Designing a minibinder against the BrnT toxin of Polynucleobacter tropicus

Let's begin with the surface our binder covers. The target is a BrnT family toxin from Polynucleobacter tropicus, and the site spans several strands, the end of a helix with its following loop, and both ends of the chain. It mixes hydrophobic side chains, charges and backbone groups available for hydrogen bonding.

Here is the target: MDFEWDLAKSNACRNSRNFDFAYVIAIFVDPTLLVEHDQRWDYGEERFRALGIVEGKVYVVVFTRRDKAIRIISARRANGMEVKRYEKNSSSQR

And here is our starting design, a helical minibinder of 90 residues: NLKFLAERLERELRREFKNARAIKRVIGSAEKSGSPEEFLRSLRERYENIGQALELLSDVFSPSTRRMWESYRRVYKAAVEFVERELRAQ

Predicted starting complex, target first:
Amino acid sequence: MDFEWDLAKSNACRNSRNFDFAYVIAIFVDPTLLVEHDQRWDYGEERFRALGIVEGKVYVVVFTRRDKAIRIISARRANGMEVKRYEKNSSSQR
Amino acid sequence: NLKFLAERLERELRREFKNARAIKRVIGSAEKSGSPEEFLRSLRERYENIGQALELLSDVFSPSTRRMWESYRRVYKAAVEFVERELRAQ
Repeated sequence: MDFEWDLAKSNACRNSRNFDFAYVIAIFVDPTLLVEHDQRWDYGEERFRALGIVEGKVYVVVFTRRDKAIRIISARRANGMEVKRYEKNSSSQR
Repeated sequence: NLKFLAERLERELRREFKNARAIKRVIGSAEKSGSPEEFLRSLRERYENIGQALELLSDVFSPSTRRMWESYRRVYKAAVEFVERELRAQ
């Protein structure tokens, strides 16, 4: 599974949010991941939002498909409403 | 009665499938639902999301990741069909 991203964006995420994109891509191997279309985007490619869990914490990752890769656009921790949505649809951990 | 429905569903799924993790996830969502109709809605949403993710990502999954995602999809499909049949029989 191949991933790509803008290194400066991943570094900024690490500096401001204390995780980088390399950490959060683990969400994609677990079928409890929720994927939905990001509706803001008719500018030549579709964007998607993924809600997924790493080490007991829920993350929101915006991504797009590029040929044979997943391109990570941005990542952040899920807020309380997003955590509730994830847990309702995914039978939370344990 | 949602608890009774979930117990019968679990028995049916365990007879048909070996994916205990997916079965536990299906049954766990019943515990978080307030009614059989809410439970069915949550199962349908999850089933559709697994299918959407497979359409989008399956060609970049490893074979083992793809098999796991497809195994979950089959369990959720069976769960949806079971609960739909039970609610129509009411």

Every structure and outcome is computed rather than measured, so a change in binding means a change in how a structure prediction model rates the interface. Each mutant is built on the best design up to that point, which we call the reference. Mutations are always in the binder.

Mutant 1. We begin with N49→Y, and predicted binding is far weaker. In the reference, N49 of helix 3 lies against target L34 and V35 and hydrogen-bonds to the V35 backbone. The mutant cannot be placed reliably on the target. A small amide suits an exposed strand edge, and tyrosine probably brings too much bulk to keep that bond.

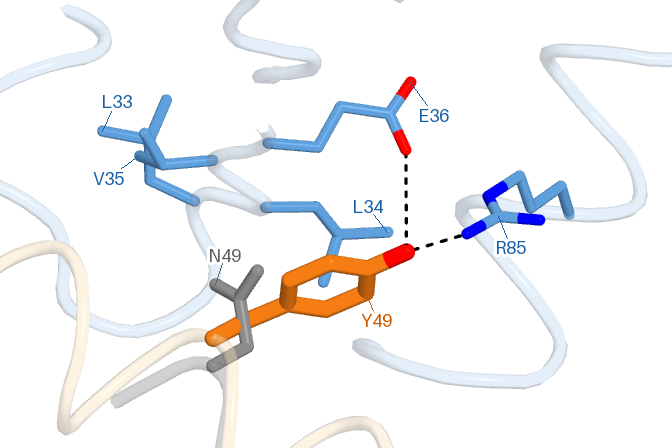
N49→Y near target L33, L34, V35 and E36, with the old side chain gray, the new one orange and target residues blue. Dashes in these pictures mark polar contacts in a single prediction; the text counts only contacts that most of the models share.

Mutant 2. With E38→D, R46→Y, L56→Y and M68→Y together, the modelled interface deteriorates sharply. Binder E38 has no regular partner, but R46 bonds to the target backbone from P31 to L33, L56 rests on target F48, F63 and R65, and M68 covers target P31. No trustworthy pose emerges. The new rings may crowd the interface, though we cannot blame any single mutation.

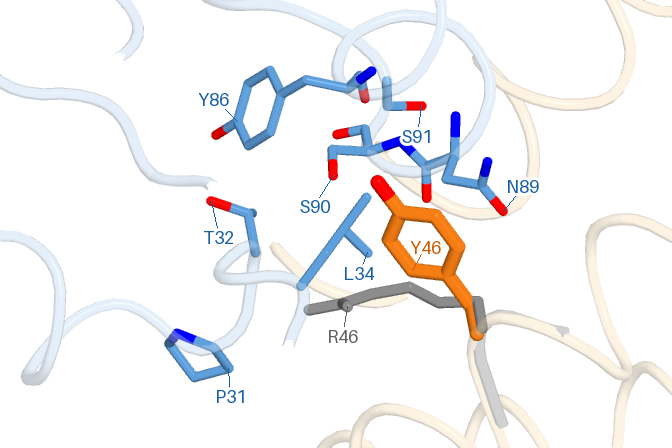
R46→Y near target P31, T32, L34 and N89, with the mutant laid onto the reference pose.

Mutant 3. E38→M ranks about the same as the reference. Neither side chain makes lasting contact from this spot in helix 3, which probably explains the indifference. Elsewhere, binder R21 gains a salt bridge to target D30 while R46 leaves target L34. We keep the starting design.

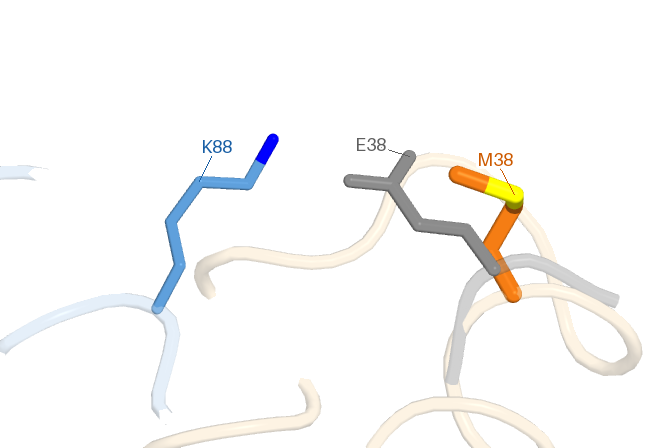
E38→M near target K88.

Mutant 4. Next come D59→E and Y72→S, and the pair ranks worse. In the binder loop, D59 forms a salt bridge with target R65, whereas the longer glutamate only grazes target D67. In helix 4, serine gives up the contact between Y72 and target P31. Either loss could matter, and the first shows that keeping a charge need not preserve a salt bridge.

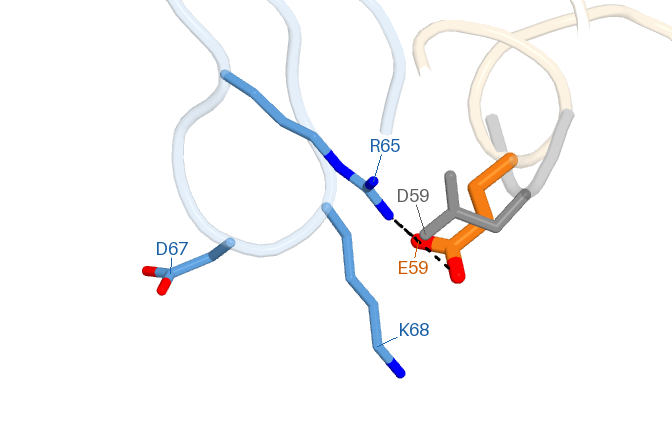
D59→E near target R65, D67 and K68.

Mutant 5. K32→L with A53→L makes predicted binding much weaker. In the reference, K32 of helix 2 just brushes target E87 and S92, and A53 of helix 3 brushes target V35. The mutant's placement is uncertain. Leucine may be too large at 53 or ill suited to the polar surroundings at 32; this pair cannot tell us which.

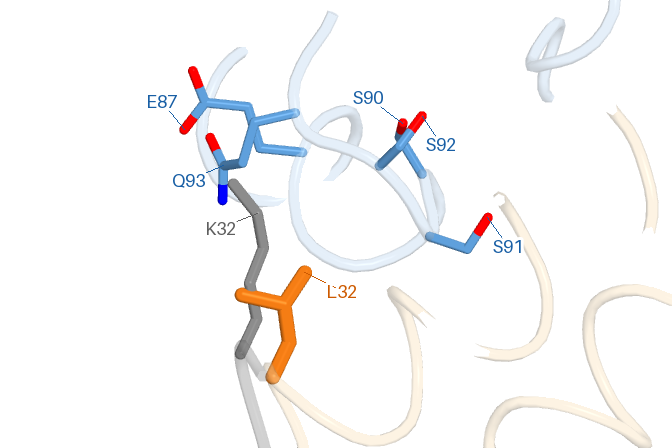
K32→L near target E87, S91, S92 and Q93.

Mutant 6. Now R25→Y, and the modelled interface improves. From helix 2, the arginine contacts target T32 and S91, with a backbone hydrogen bond to S91. Tyrosine loses that bond but lies across T32, S90, S91 and S92, so its flat ring plausibly gives the target's tail a broader support. Binder R21 also pairs with target D30, and binder T65 meets target V29. This mutant becomes the reference.

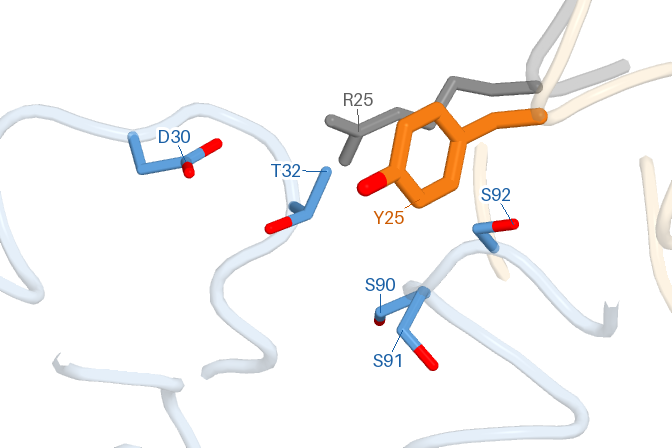
R25→Y near target T32, S90, S91 and S92.

Mutant 7. Predicted binding is far weaker with F61→L. The phenylalanine sits in the binder loop against target M1, and with leucine the complex has no dependable arrangement. In this setting, the smaller side chain may leave that end of the interface underfilled.

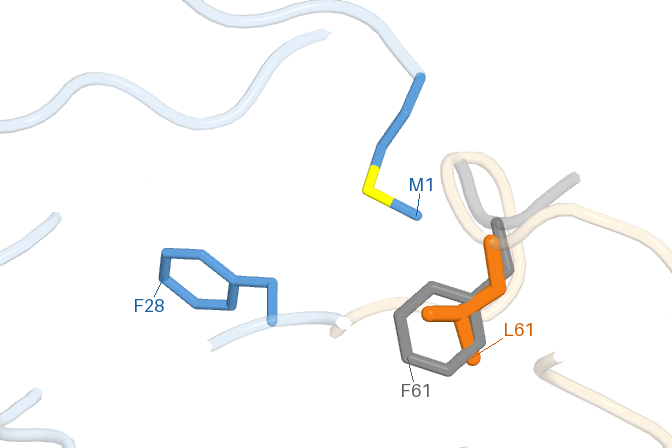
F61→L near target M1 and F28.

Mutant 8. W69→R also ranks far worse. From helix 4, the tryptophan hydrogen-bonds to the backbone of target F28 and covers D30, P31 and L33. No convincing pose remains to inspect. Arginine can donate hydrogen bonds too, but with these neighbours it apparently cannot make up for the broad ring.

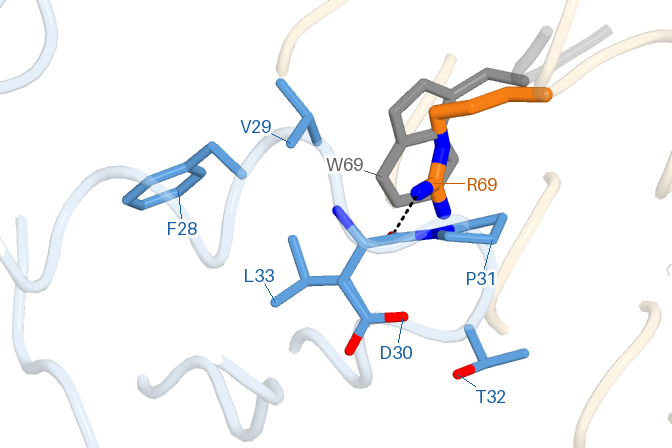
W69→R near target F28, D30, P31 and L33.

Mutant 9. With T65→I, the modelled interface deteriorates. Threonine in helix 4 touches target V29, and isoleucine keeps that contact while reaching target M1. However, binder R21 loses target D30, Y25 loses target S90, and R46 loses its bond to the target L33 backbone. The local gain may be outweighed by these shifts.

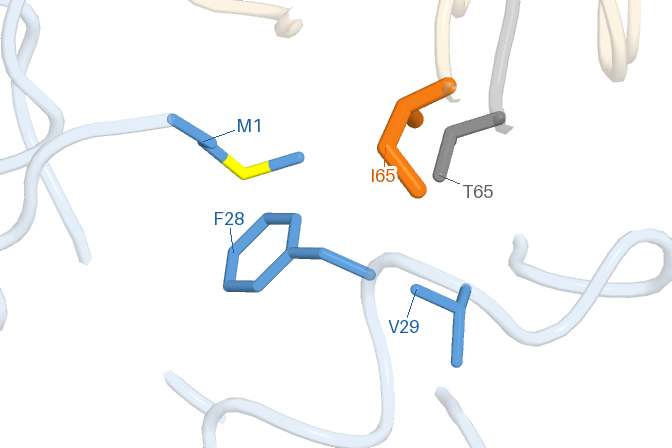
T65→I near target M1, F28 and V29.

Mutant 10. Combining S29→A with T65→I ranks far worse. Position 29 in helix 2 goes from no regular contact to a backbone hydrogen bond with target S91, and I65 again meets target M1 and V29. Binder R21 and Y25 suffer the same losses as before, and N49 loses its bond to target V35. Adding alanine deepens the drop here, perhaps by shifting the pose.

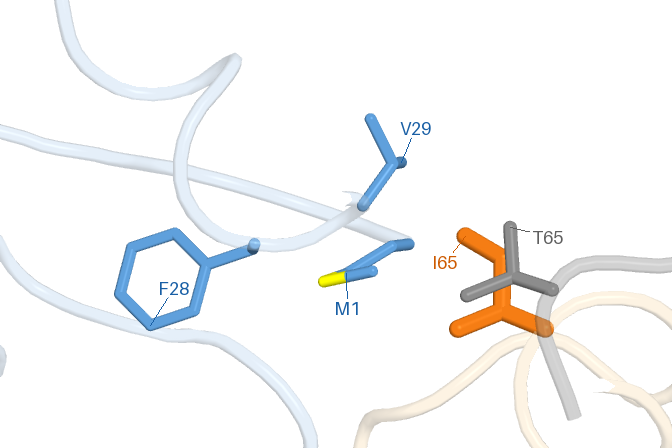
T65→I, in the double mutant, near target M1, F28 and V29.

Mutant 11. L56→I with W69→R gives weaker predicted binding. Isoleucine keeps target F48 and the backbone bond to R65, but trades F63 for V35. R69 bonds to the backbones of target F28 and D30 without the tryptophan's broad coverage. The drop is smaller than with W69→R alone, suggesting that I56 helps accommodate the arginine. Our reference still carries only R25→Y.

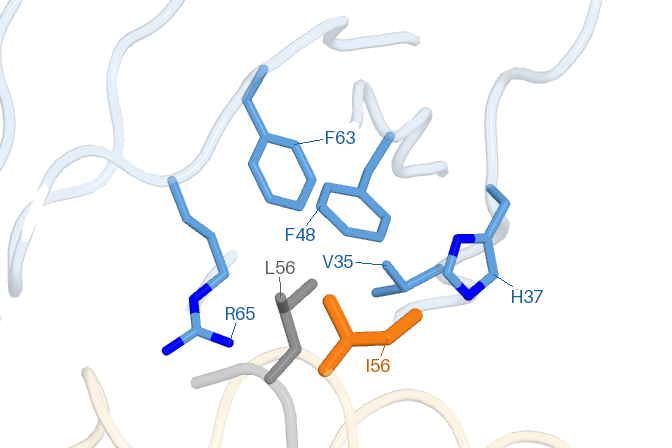
L56→I near target V35, F48, F63 and R65.

Mutant 12. Under Y72→Q, the modelled interface deteriorates badly. The ring's contact with target P31 gives way to a hydrogen bond to that residue's backbone. Meanwhile binder L56 loses its packing against target F63 and R65, and R21 loses its salt bridge. In this background, the new bond seems poor compensation.

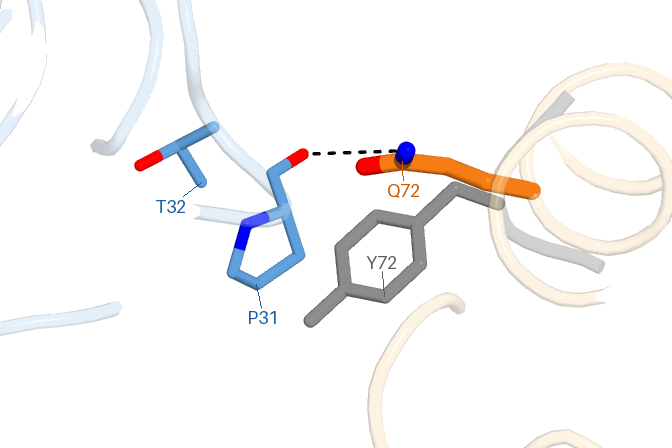
Y72→Q near target P31 and T32.

Mutant 13. Now we combine L56→I, F61→L, T65→I and W69→R, and predicted binding is stronger. I56 lies against target V35, E36 and F48, L61 only skims target M1, and I65 holds target V29. R69 bonds to the target F28 and D30 backbones and touches L33. Binder R46 moves from target P31 and T32 to K88, N89 and S91.

Each of these mutations has appeared in a losing mutant, so the benefit belongs to the combination, which probably lets the binder settle differently. All four enter the reference.

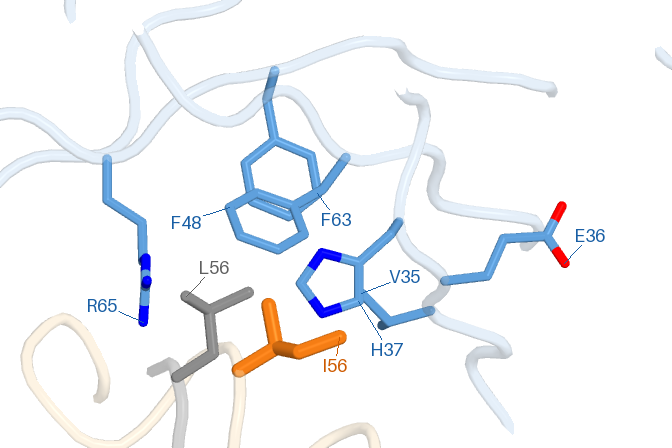
L56→I, in the quadruple mutant, near target V35, E36, F48 and R65.

Mutant 14. On this new background, S29→A with Y72→Q ranks better. Alanine gives up a faint contact with target S91, and Q72 again bonds to the target P31 backbone. This time binder I56 gains target F63, while binder K24 and I27 engage target Q93, K24 through a bond between backbones. The reshaped interface may be what lets these formerly unfavorable mutations help, though we cannot divide the credit. We carry both forward.

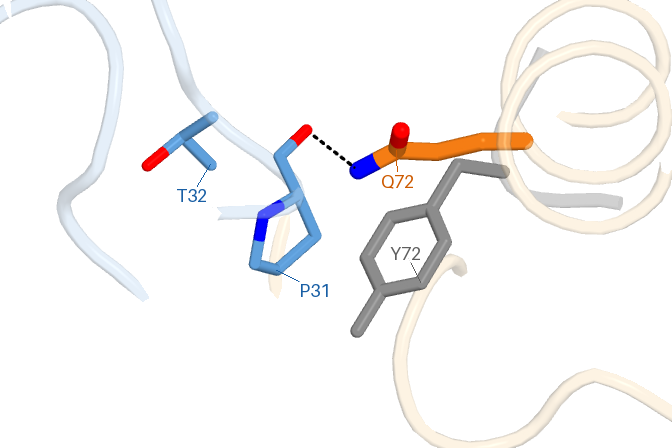
Y72→Q, in the double mutant, near target P31 and T32.

Mutant 15. S62→A leaves predicted binding far weaker. This loop serine has only a glancing contact with target M1, yet the mutant finds no reliable pose. The contacts do not explain it. Serine just before a helix often caps it, so the hydroxyl may support the binder's own shape.

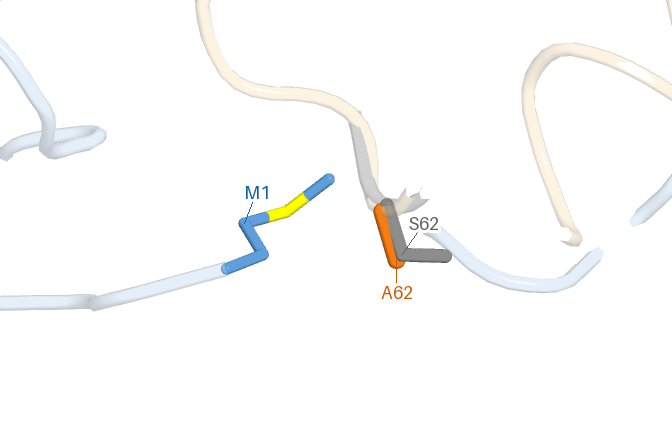
S62→A near target M1.

Mutant 16. With E10→D, K24→L, R46→A and L61→V, the modelled interface deteriorates greatly. Binder positions 10 and 24 both lose target Q93, as do I27 and E31. Alanine cannot make the hydrogen bonds from R46 to target K88 and S91, although V61 does contact target M1. A loosened hold on the tail is the likely cause, but no mutation is isolated.

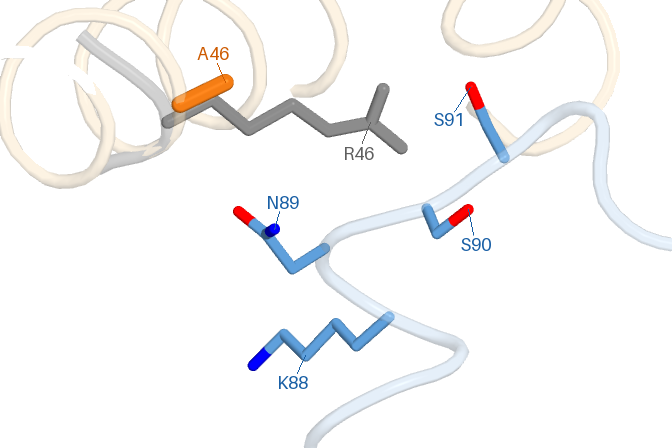
R46→A near target K88, N89, S90 and S91.

Mutant 17. K3→R with N19→D leaves predicted binding essentially unchanged. Position 3 in helix 1 and position 19 in a loop have no lasting target contact before or after. Binder I65 slips off target M1 at no evident cost, and the reference stays.

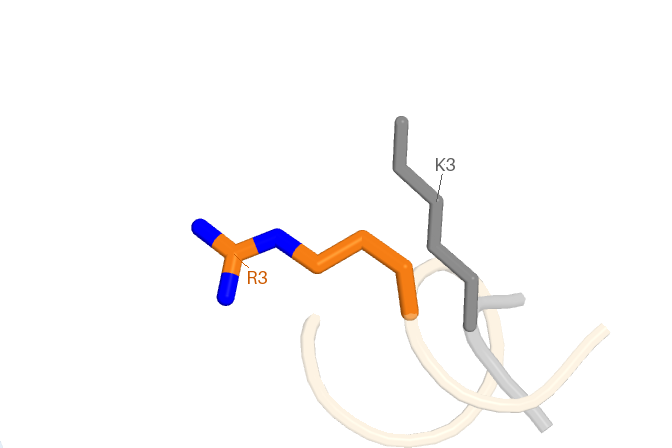
K3→R, with no target residue close enough to draw.

Mutant 18. R46→H, A53→L, L61→Y and S62→Y together rank far worse. In the reference, R46 bonds to the target's tail, A53 fits against target V35, and L61 and S62 skim target M1. The mutant's position is unresolved. Histidine lacks arginine's reach, and the other three add bulk, so several causes are plausible.

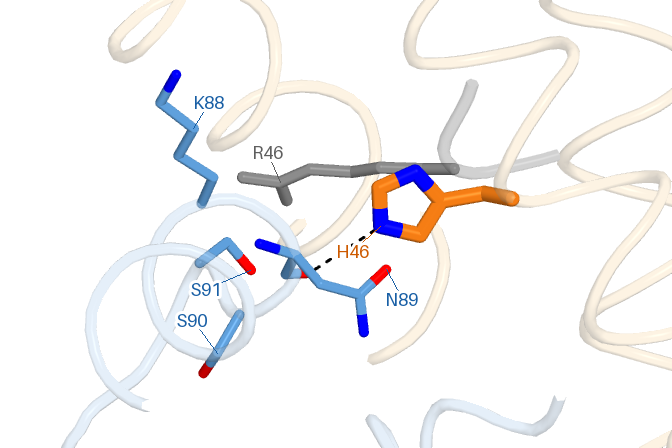
R46→H near target K88, N89, S90 and S91.

Mutant 19. N19→D alone ranks level with the reference. Neither residue engages the target, and binder I65 again loses target M1. The added charge appears to matter little away from the interface, and we do not keep it.

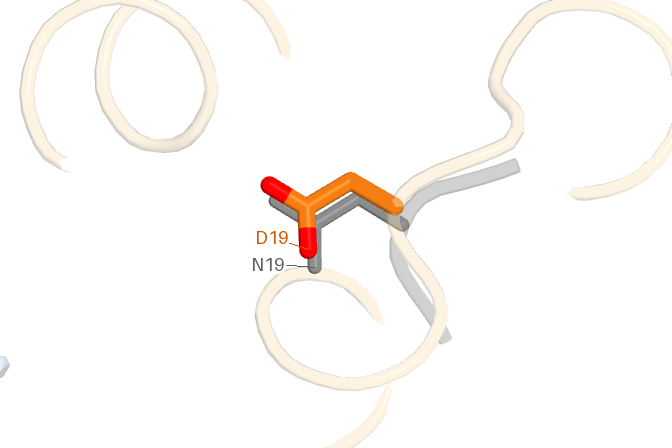
N19→D, with no target residue near enough to show.

The overall best is mutant 14, carrying R25→Y, S29→A, L56→I, F61→L, T65→I, W69→R and Y72→Q. It ranks far better than the start, and its interface is predicted with confidence.

Its sequence is: NLKFLAERLERELRREFKNARAIKYVIGAAEKSGSPEEFLRSLRERYENIGQALEILSDVLSPSIRRMRESQRRVYKAAVEFVERELRAQ

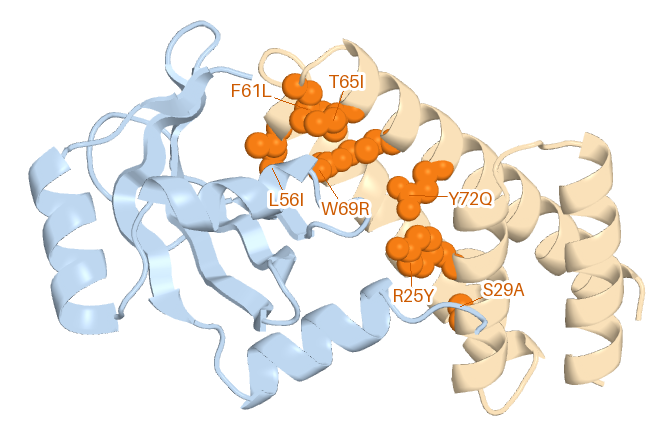
The final complex, with the target pale blue, the binder pale orange and side chains that differ from the start as orange spheres.

So what does this target want? The predictions favor aliphatic side chains at binder positions 56, 57 and 60 over the hydrophobic patch of target F28, V35, F48, F63 and I70, with a small alanine alongside at 53. Binder I65 and M68 cover target V29 and P31, while R69 and Q72 supply hydrogen bonds to the nearby backbone.

At the target's tail, the predictions favor an aromatic ring at binder position 25, the only mutation that helps by itself. A long hydrogen-bond donor, R46, reaches the same stretch, supported by the compact amide of N49, a salt bridge from binder E45 to target K88, and helix 2 contacts with target Q93.

They disfavor tyrosine at 49 and alanine at 62, and, less certainly, extra bulk at 53 or the loss of R46. Changes at 3, 19 and 38 offer little. Above all, they favor the mutations at 29, 56, 61, 65, 69 and 72 as a set, because a side chain that lowers predicted binding in one background can belong to the best design in another.